Reworking a nanobody against a PIN domain protein, one design at a time

The target is a PIN domain protein from Bacteroidota, and this is its sequence: MKDKLFLDTNVVVDLLGERVPFYESVAKIATLADKGEIQLVVSALTYSTVFYLLSRFEDKEVVKEKIRKFKVIAETSDLTSKVIDKGLLSKFGDFEDSLQYYCAVNSECSILITRNGKDFKESEIPVLTPYEYLNIWNTK
The binder is a nanobody, numbered straight along its chain, and it starts as: QVQLQESGGGLVQAGGSLRLSCAASGSVLSNAVSTWYRQAPGKQREWVATMYPDGRTKYASSVEGRFTLSRDNAKNTVYLQMNSLKPEDTAVYYCNLYWNGRQYWGQGTQVTVSS

In silico complex, binder last:
């Protein structure tokens, strides 16, 4: 069964904003998805945050094009009423993280990718940084 | 392809101990995420514990303090030491491995805890 990775919002911002030192690892994960070796999922919520943050430094049409290209290699998990209900009942310290987590659960993601696993300490899905995920990758 | 074989299940009285083993068909554990799940009849599958490649472990609150993960990389085996067993620990225990972009499952081993 092929890995299905949920990327949290900061990981997507690192990729599309080319933010060092995190960009390199995320770009390699994006390459694996582009080759069809893994599947990527993000929350629909991620796109509004990405657009807001990157538009502060880049032309809005350039940012839209980056998002369009990213949507070619990643599936979007809808933010449904059920996801919101589960987030409101959860023990996650950050509400936005809880919404992302339940988007990952609903999309049947096998691994959650984040900069910092402490943000998702309540997760029952394995949580890895981009670098840690690449370390479990073996092409031999 | 990685194959997983669980063993060590059985019948034990409450308060007793069992050690489950999950043997992998290759030298993969130092680069893998190893997870135990369990499923009681008529219930949803429940996460039990995870060991990360660097050896970090994480446990469900229902088993923390009673269950301990370890591994032997030379034998390609992950162990779940289960102490102070309770009737509610009764389930089929499944080993799971995330490696090289793939997820692998064992067939499961039955654990039955009697009062």
């Amino acid at each position: 069964m092929k890995d299905k990775l949920f990327l949290d919002t900061n990981v997507v911002v690192d990729l599309l904003g080319e933010r060092v030192p995190f960009y390199e690892s995320v770009a390699k994960i994006a390459t694996l998805a582009d080759k069809g070796e893994i599947q990527l999922v993000v929350s629909a919520l991620t796109y509004s945050t990405v657009f807001y943050l990157l538009s502060r430094f880049e032309d809005k049409e350039v940012v839209k094009e980056k998002i369009r290209k990213f949507k070619v290699i990643a599936e979007t998990s809808d933010l449904t009423s059920k996801v919101i209900d589960k987030g409101l009942l959860s023990k996650f310290g950050d509400f936005e993280d809880s919404l992302q987590y339940y988007c990952a659960v609903n999309s049947e993601c096998s691994i959650l990718i984040t900069r910092n696993g402490k943000d998702f300490k309540e997760s029952e899905i394995p949580v890895l940084t981009p670098y840690e995920y690449l370390n479990i990758w073996n092409t031999k | 392809q990685v194959q997983l074989q669980e063993s060590g299940g059985g019948l034990v009285q409450a308060g007793g101990s069992l050690r489950l083993s999950c043997a992998a068909s290759g030298s993969v554990l130092s680069n893998a995420v190893s997870t135990w799940y369990r499923q009681a009849p008529g219930k949803q599958r429940e996460w039990v514990a995870t060991m990360y490649p660097d050896g970090r472990t994480k446990y469900a609150s229902s088993v923390e303090g009673r269950f301990t993960l370890s591994r032997d990389n030379a034998k390609n085996t992950v162990y779940l030491q289960m102490n102070s067993l309770k009737p509610e620990d009764t389930a089929v225990y499944y080993c799971n491995l995330y490696w090289n972009g793939r997820q692998y499952w064992g067939q499961g081993t039955q654990v039955t805890v009697s009062s």
Everything here is computed, not measured: the structures are models, and each effect comes from comparing how a structure prediction model scores the interface of one design against another.

We begin with Y98K, in CDR3. Once this substitution is made, the interaction with the target is predicted to be undermined, by a clear margin. In the baseline, Y98 lies against the target's S110, I111 and P126. K98 has no reliably placed contacts. A likely reason is that lysine swaps an aromatic ring for a flexible, charged chain beside a largely nonpolar patch. The baseline keeps Y98.

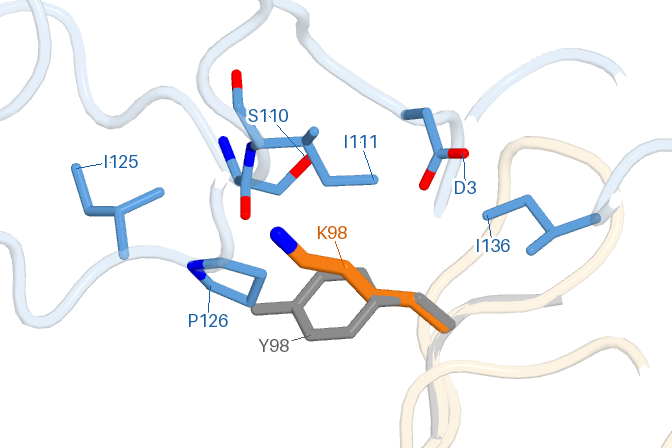
Close-up of Y98K laid onto the earlier design's pose, with the old side chain in gray, the new one in orange and target residues including S110, I111 and P126 in blue. The close-ups each come from a single predicted structure, whose polar contacts are dashed; the text goes by what most predictions agree on, which may be fewer bonds.

Now N100L, also in CDR3. Once it is introduced, the predicted interaction between this binder and the target weakens severely. N100 pairs backbone to backbone with the target's I136, while its side chain hydrogen-bonds to the backbone of N138 and rests against that residue. L100 cannot be placed with confidence. Leucine's side chain has no hydrogen-bonding group, so the link to N138 is probably part of what goes. N100 stays.

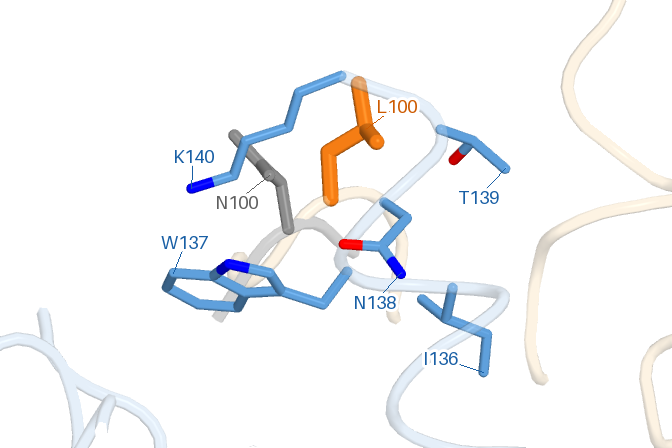
Close-up of N100L, with the target's I136, W137, N138 and T139 among the residues drawn.

Look next at Y98H, back at the first position. Predicted call: it enhances binding, by a large margin. Y98 made only packing contacts. H98 still touches the target's S110 and I111, gives up P126, and adds side-chain hydrogen bonds to D3 and to the backbone of S110. Histidine is a smaller ring with more polar character, which seems to suit a spot where nonpolar and polar groups meet. H98 is carried forward into the baseline.

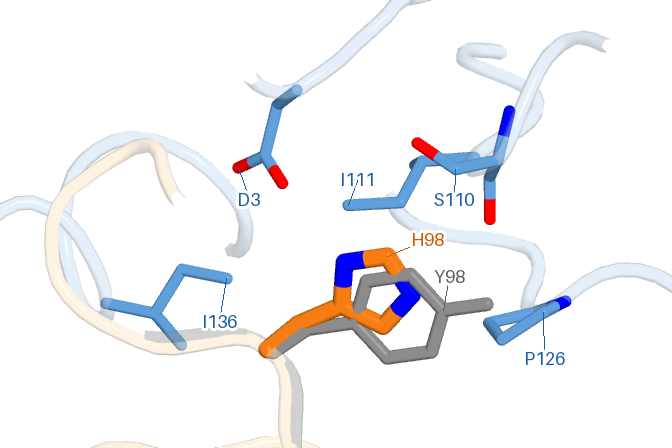
Close-up of Y98H, with the target's D3, S110, I111, P126 and I136 drawn.

V33D takes us to CDR1. Once this substitution is made, the interaction with the target is, by prediction, badly undermined. V33 sits against the target's P126 and L128, both nonpolar. D33 has no dependable placement. The plausible reading is that a negative charge is costly where the neighbors offer it nothing in return. V33 stays.

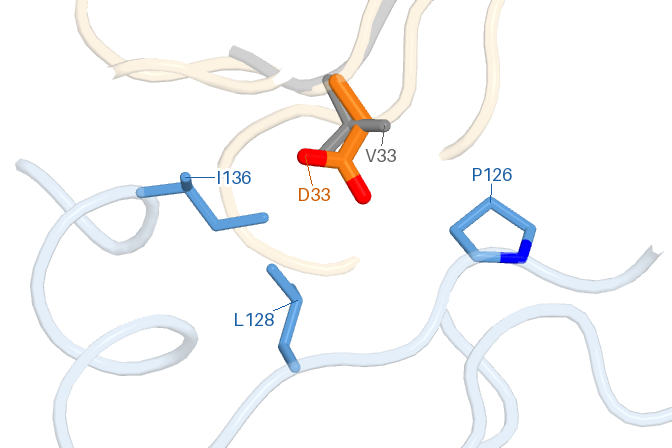
Close-up of V33D laid onto the earlier design's pose, with the target's P126, L128 and I136 drawn.

With R102K, in CDR3, the predicted interaction between this binder and the target persists essentially unaltered. R102 packs against the target's M1, and K102 does the same. Both side chains are long and positively charged, so one can apparently stand in for the other. The baseline keeps arginine.

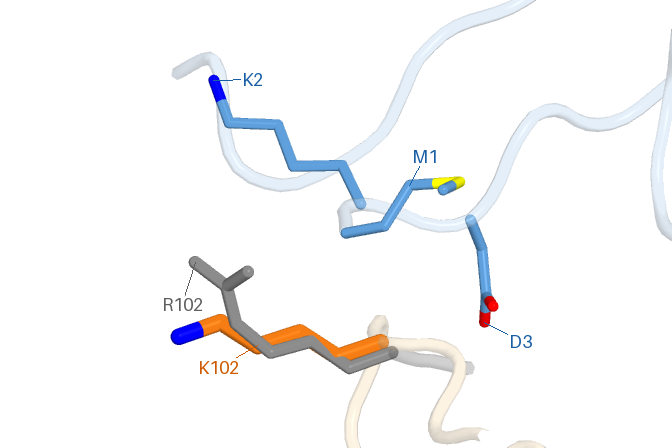
Close-up of R102K, with the target's M1, K2 and D3 drawn.

Here are two CDR3 substitutions together, W99L and G101N. Predicted call: the pair reduces binding, heavily. W99 had only slight contact with the target's I136 and N138, and L99 has equally slight contact with I136 and T139. G101 loses its backbone pairing with the target's D3; N101 instead uses its side chain to bond the backbones of D3 and E37, and packs on D3 and W137. On paper that looks like a gain, so the contacts don't explain the size of the drop, nor which change is to blame. Neither is kept.

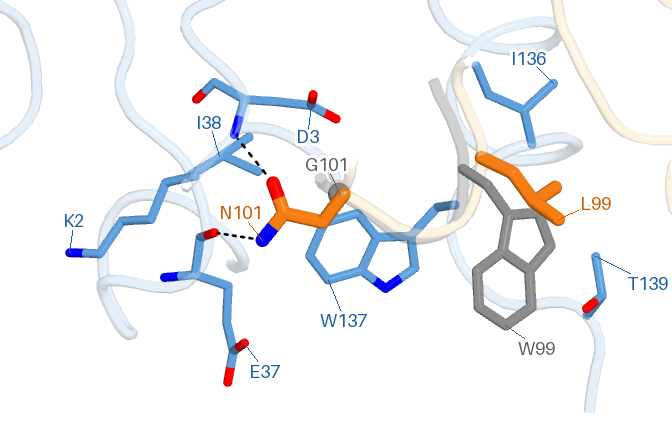
Close-up of W99L and G101N, with the target's D3, E37, I136, W137 and T139 among the residues drawn.

The next design pairs P53V, in CDR2, with G101L, in CDR3. Once both are made, the interaction with the target is predicted to be strengthened, by a clear margin. V53 touches the target's I136 more lightly than P53 did. L101 keeps the backbone pairing with D3 and adds packing on L32, E37, I38, Y133 and W137. Elsewhere, W99 gains a hydrogen bond to T139, and the backbones of R102 and Q103 each gain one to D3. The contacts point toward leucine filling space that glycine left empty, though the two changes were never separated. Both V53 and L101 join the baseline.

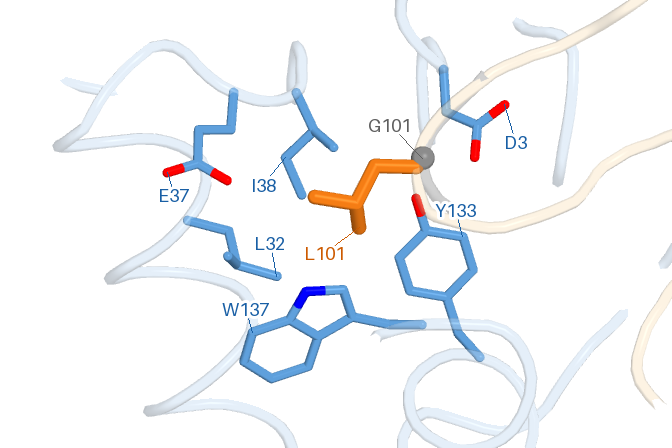
Close-up of G101L, with the target's D3, L32, E37, I38, Y133 and W137 drawn.

Y52D, in CDR2, comes with L101Y. Once they are introduced, the predicted interaction between this binder and the target weakens drastically. Y52 packs on the target's P126 and L128, and its side chain bonds to the backbone of V127; L101 has the broad packing just described. Neither replacement is placed confidently. Aspartate is smaller and charged, a poor substitute for an aromatic ring on nonpolar neighbors, but tyrosine at 101 may share the blame. The baseline stands.

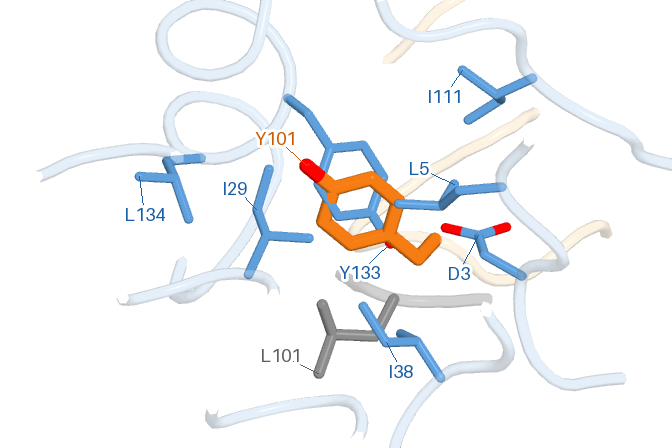
Close-up of L101Y laid onto the earlier design's pose, with the target's D3, I38, I111 and Y133 among the residues drawn.

R102K returns, now on the updated baseline. Predicted call: it does next to nothing to binding. K102 keeps both the packing on the target's M1 and the backbone hydrogen bond to D3, and the binder's K58 picks up a contact with K121. Once more, keeping the length and the positive charge appears to be enough. Arginine remains.

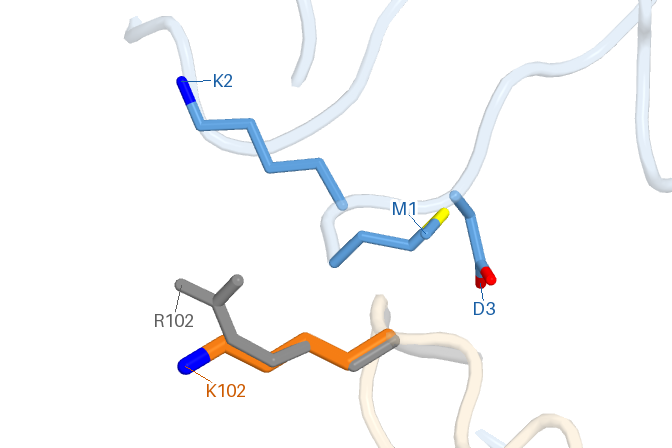
Close-up of R102K in the updated design, with the target's M1, K2 and D3 drawn.

L101G and R102Y arrive together. Once both are made, the interaction with the target is predicted to be undermined, plainly though not drastically. G101 keeps its backbone pairing with the target's D3 but loses all the side-chain packing. Y102 touches M1 and K2 but drops its backbone bond to D3. The hydrogen bonds from W99 to T139 and from Q103 to D3 go as well. Lost nonpolar packing at 101 is a reasonable suspect, but the pair can't be split. Neither is kept.

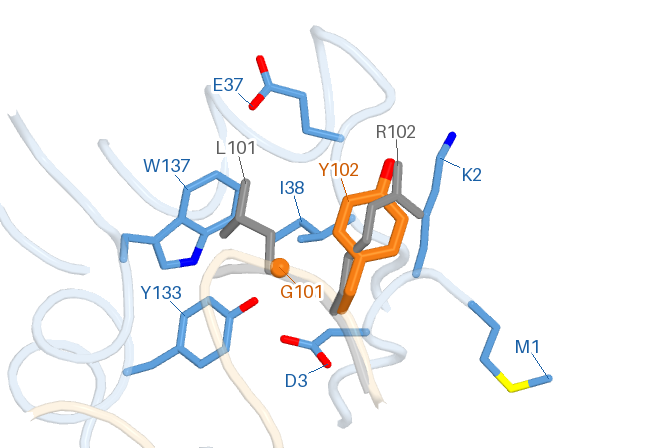
Close-up of L101G and R102Y, with the target's M1, D3, I38, Y133 and W137 among the residues drawn.

Next, Y52W with L101K. Once they are introduced, the predicted interaction between this binder and the target weakens greatly. W52 keeps the bond to the backbone of the target's V127 and the contact with L128, but loses P126. K101 keeps much of leucine's packing, without Y133, and gains a salt bridge with E37. The bonds from W99 to T139 and from R102's backbone to D3 disappear. Those losses fit the direction, but hardly the size. The baseline is unchanged.

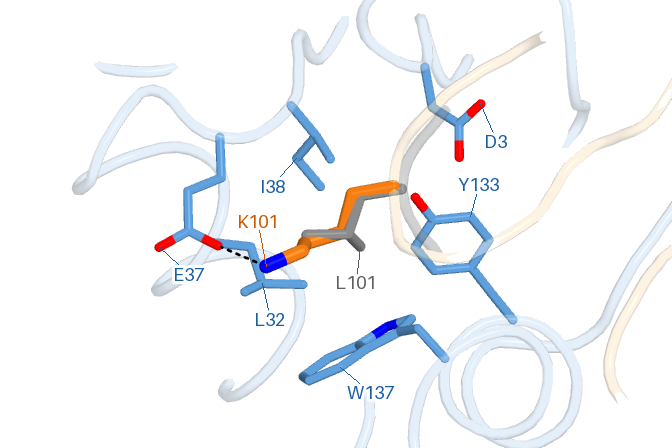
Close-up of L101K, with the target's D3, L32, E37, I38, Y133 and W137 drawn.

Consider L101Q together with R102P. Predicted call: the pair reduces binding, by a large margin. Neither new residue has a trustworthy position against the target. Glutamine puts a polar group where leucine met mostly nonpolar side chains, and proline stiffens a stretch whose backbone bonds to the target's D3. Either could matter, and nothing here separates them. L101 and R102 stay.

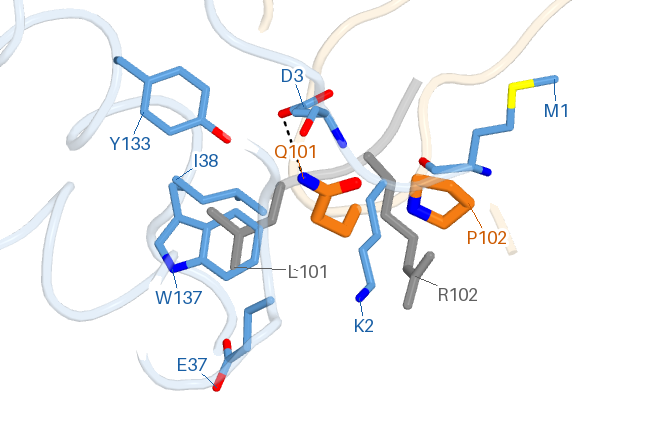
Close-up of L101Q and R102P, with the target's M1, D3, E37, Y133 and W137 among the residues drawn.

Q103V, at the end of the same loop, is a single change. Once it is made, the interaction with the target is expected to be profoundly undermined. Q103 bonds through its backbone to the target's M1 and D3, and V103 has no confident placement. Valine has a backbone too, so the listed contacts don't say why the side chain matters so much. Q103 stays.

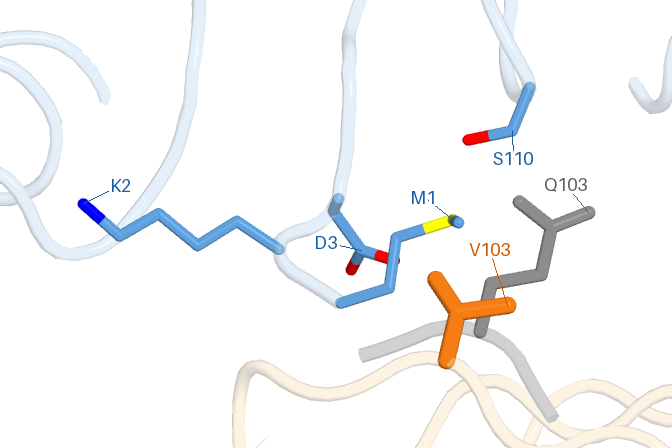
Close-up of Q103V, with the target's M1, K2, D3 and S110 drawn.

H98Y puts the starting tyrosine back, now beside L101. Once it is introduced, the predicted interaction between this binder and the target weakens sharply. H98 bonds through its side chain to the backbone of the target's S110 and packs on S110 and I111; Y98 can't be placed with confidence here. The bulkier ring may simply fit less well. H98 stays.

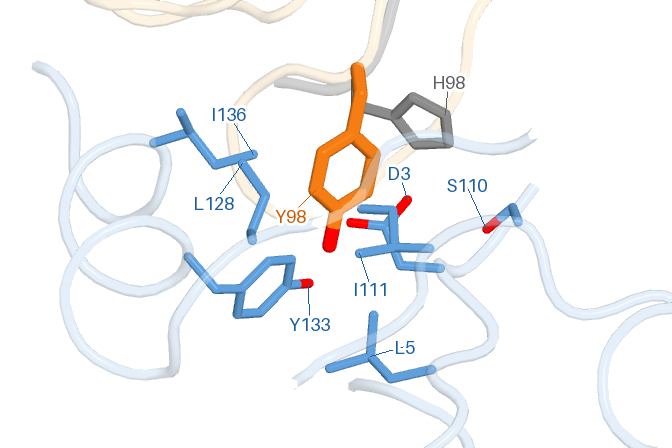
Close-up of H98Y laid onto the earlier design's pose, with the target's D3, S110, I111 and I136 among the residues drawn.

Now V33F with Q103L. Predicted call: together they reduce binding, by a wide margin. F33 reaches more of the target than V33 did, adding I111, I136 and W137 to P126 and L128. But L103 loses the backbone bond to D3, and bonds from H98 to S110, W99 to T139 and N100 to I136 vanish too. Perhaps the larger ring disturbs its surroundings, but the change at 103 could be responsible instead. Neither is kept.

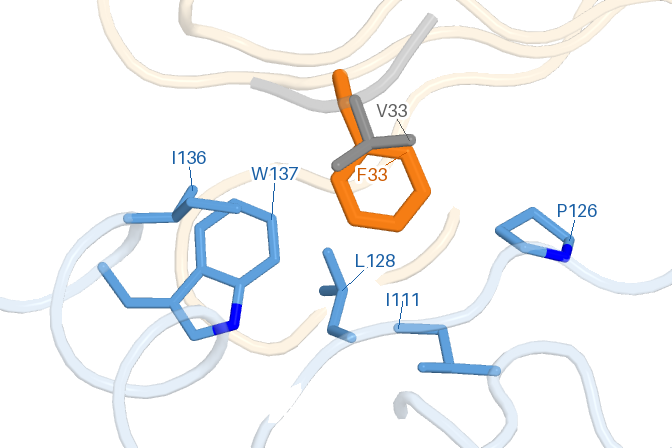
Close-up of V33F, with the target's I111, P126, L128, I136 and W137 drawn.

K58T, in CDR2, is joined by W99Q. Once both are made, the interaction with the target is, by prediction, severely undermined. K58's side chain bonds to the backbones of the target's K121 and S123, while W99 bonds to T139 and packs on it. Neither replacement is placed reliably. Threonine is much shorter than lysine and may not reach, but glutamine's share is unknown. The baseline holds.

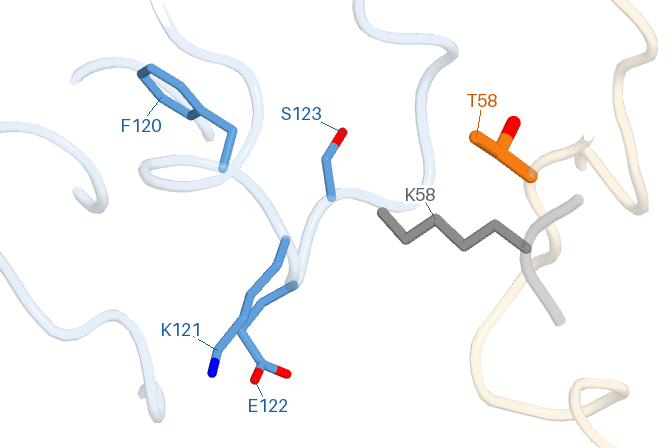
Close-up of K58T, with the target's F120, K121, E122 and S123 drawn.

N31Y, in CDR1, is paired with Q103Y. Once they are introduced, the predicted interaction between this binder and the target weakens dramatically. N31 packs on the target's T139, and Q103 makes its backbone bonds to M1 and D3; both tyrosines lack a confident pose. Added bulk is a possible cause, at either site. N31 and Q103 stay.

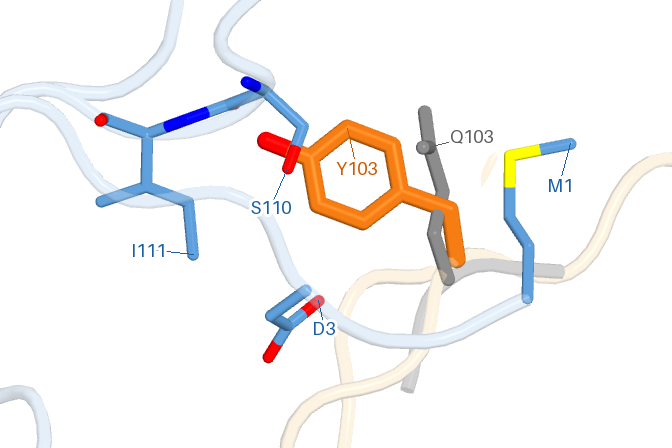
Close-up of Q103Y laid onto the earlier design's pose, with the target's M1, D3, S110 and I111 drawn.

So the best design overall carries P53V, Y98H and G101L, and is predicted to bind far better than the starting nanobody: QVQLQESGGGLVQAGGSLRLSCAASGSVLSNAVSTWYRQAPGKQREWVATMYVDGRTKYASSVEGRFTLSRDNAKNTVYLQMNSLKPEDTAVYYCNLHWNLRQYWGQGTQVTVSS

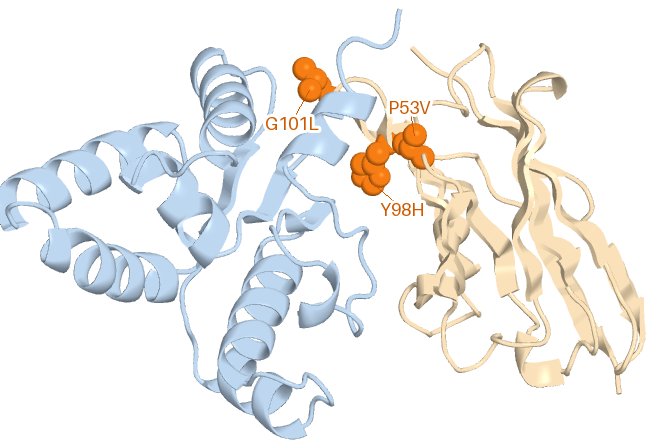
The whole final complex, with the target in pale blue, the binder in pale orange and the side chains that differ from the start as orange spheres.

What does this target want from a binder? The predictions favor a CDR3 that does most of the work. At 98, they favor histidine, a compact polar ring beside the target's S110 and I111, over both lysine and tyrosine. At 100, they favor asparagine over leucine. At 101, leucine looks best, spread over L32, I38, Y133 and W137, although every change there came with a partner. At 102, a long positive side chain suffices, arginine or lysine alike. At 103, keep glutamine: valine alone is predicted to be very costly, for reasons the contacts don't reveal.

Around that loop, position 33 wants a modest nonpolar side chain against P126 and L128, and certainly not a negative charge; phenylalanine is unproven, having been tried only alongside Q103L. Y52, K58 and W99 make sensible contacts and are worth keeping, but each was changed only in company, so that advice is softer. Above all, extra contacts or a new salt bridge don't guarantee a better predicted interface if the bonds around D3, S110 and T139 are lost along the way.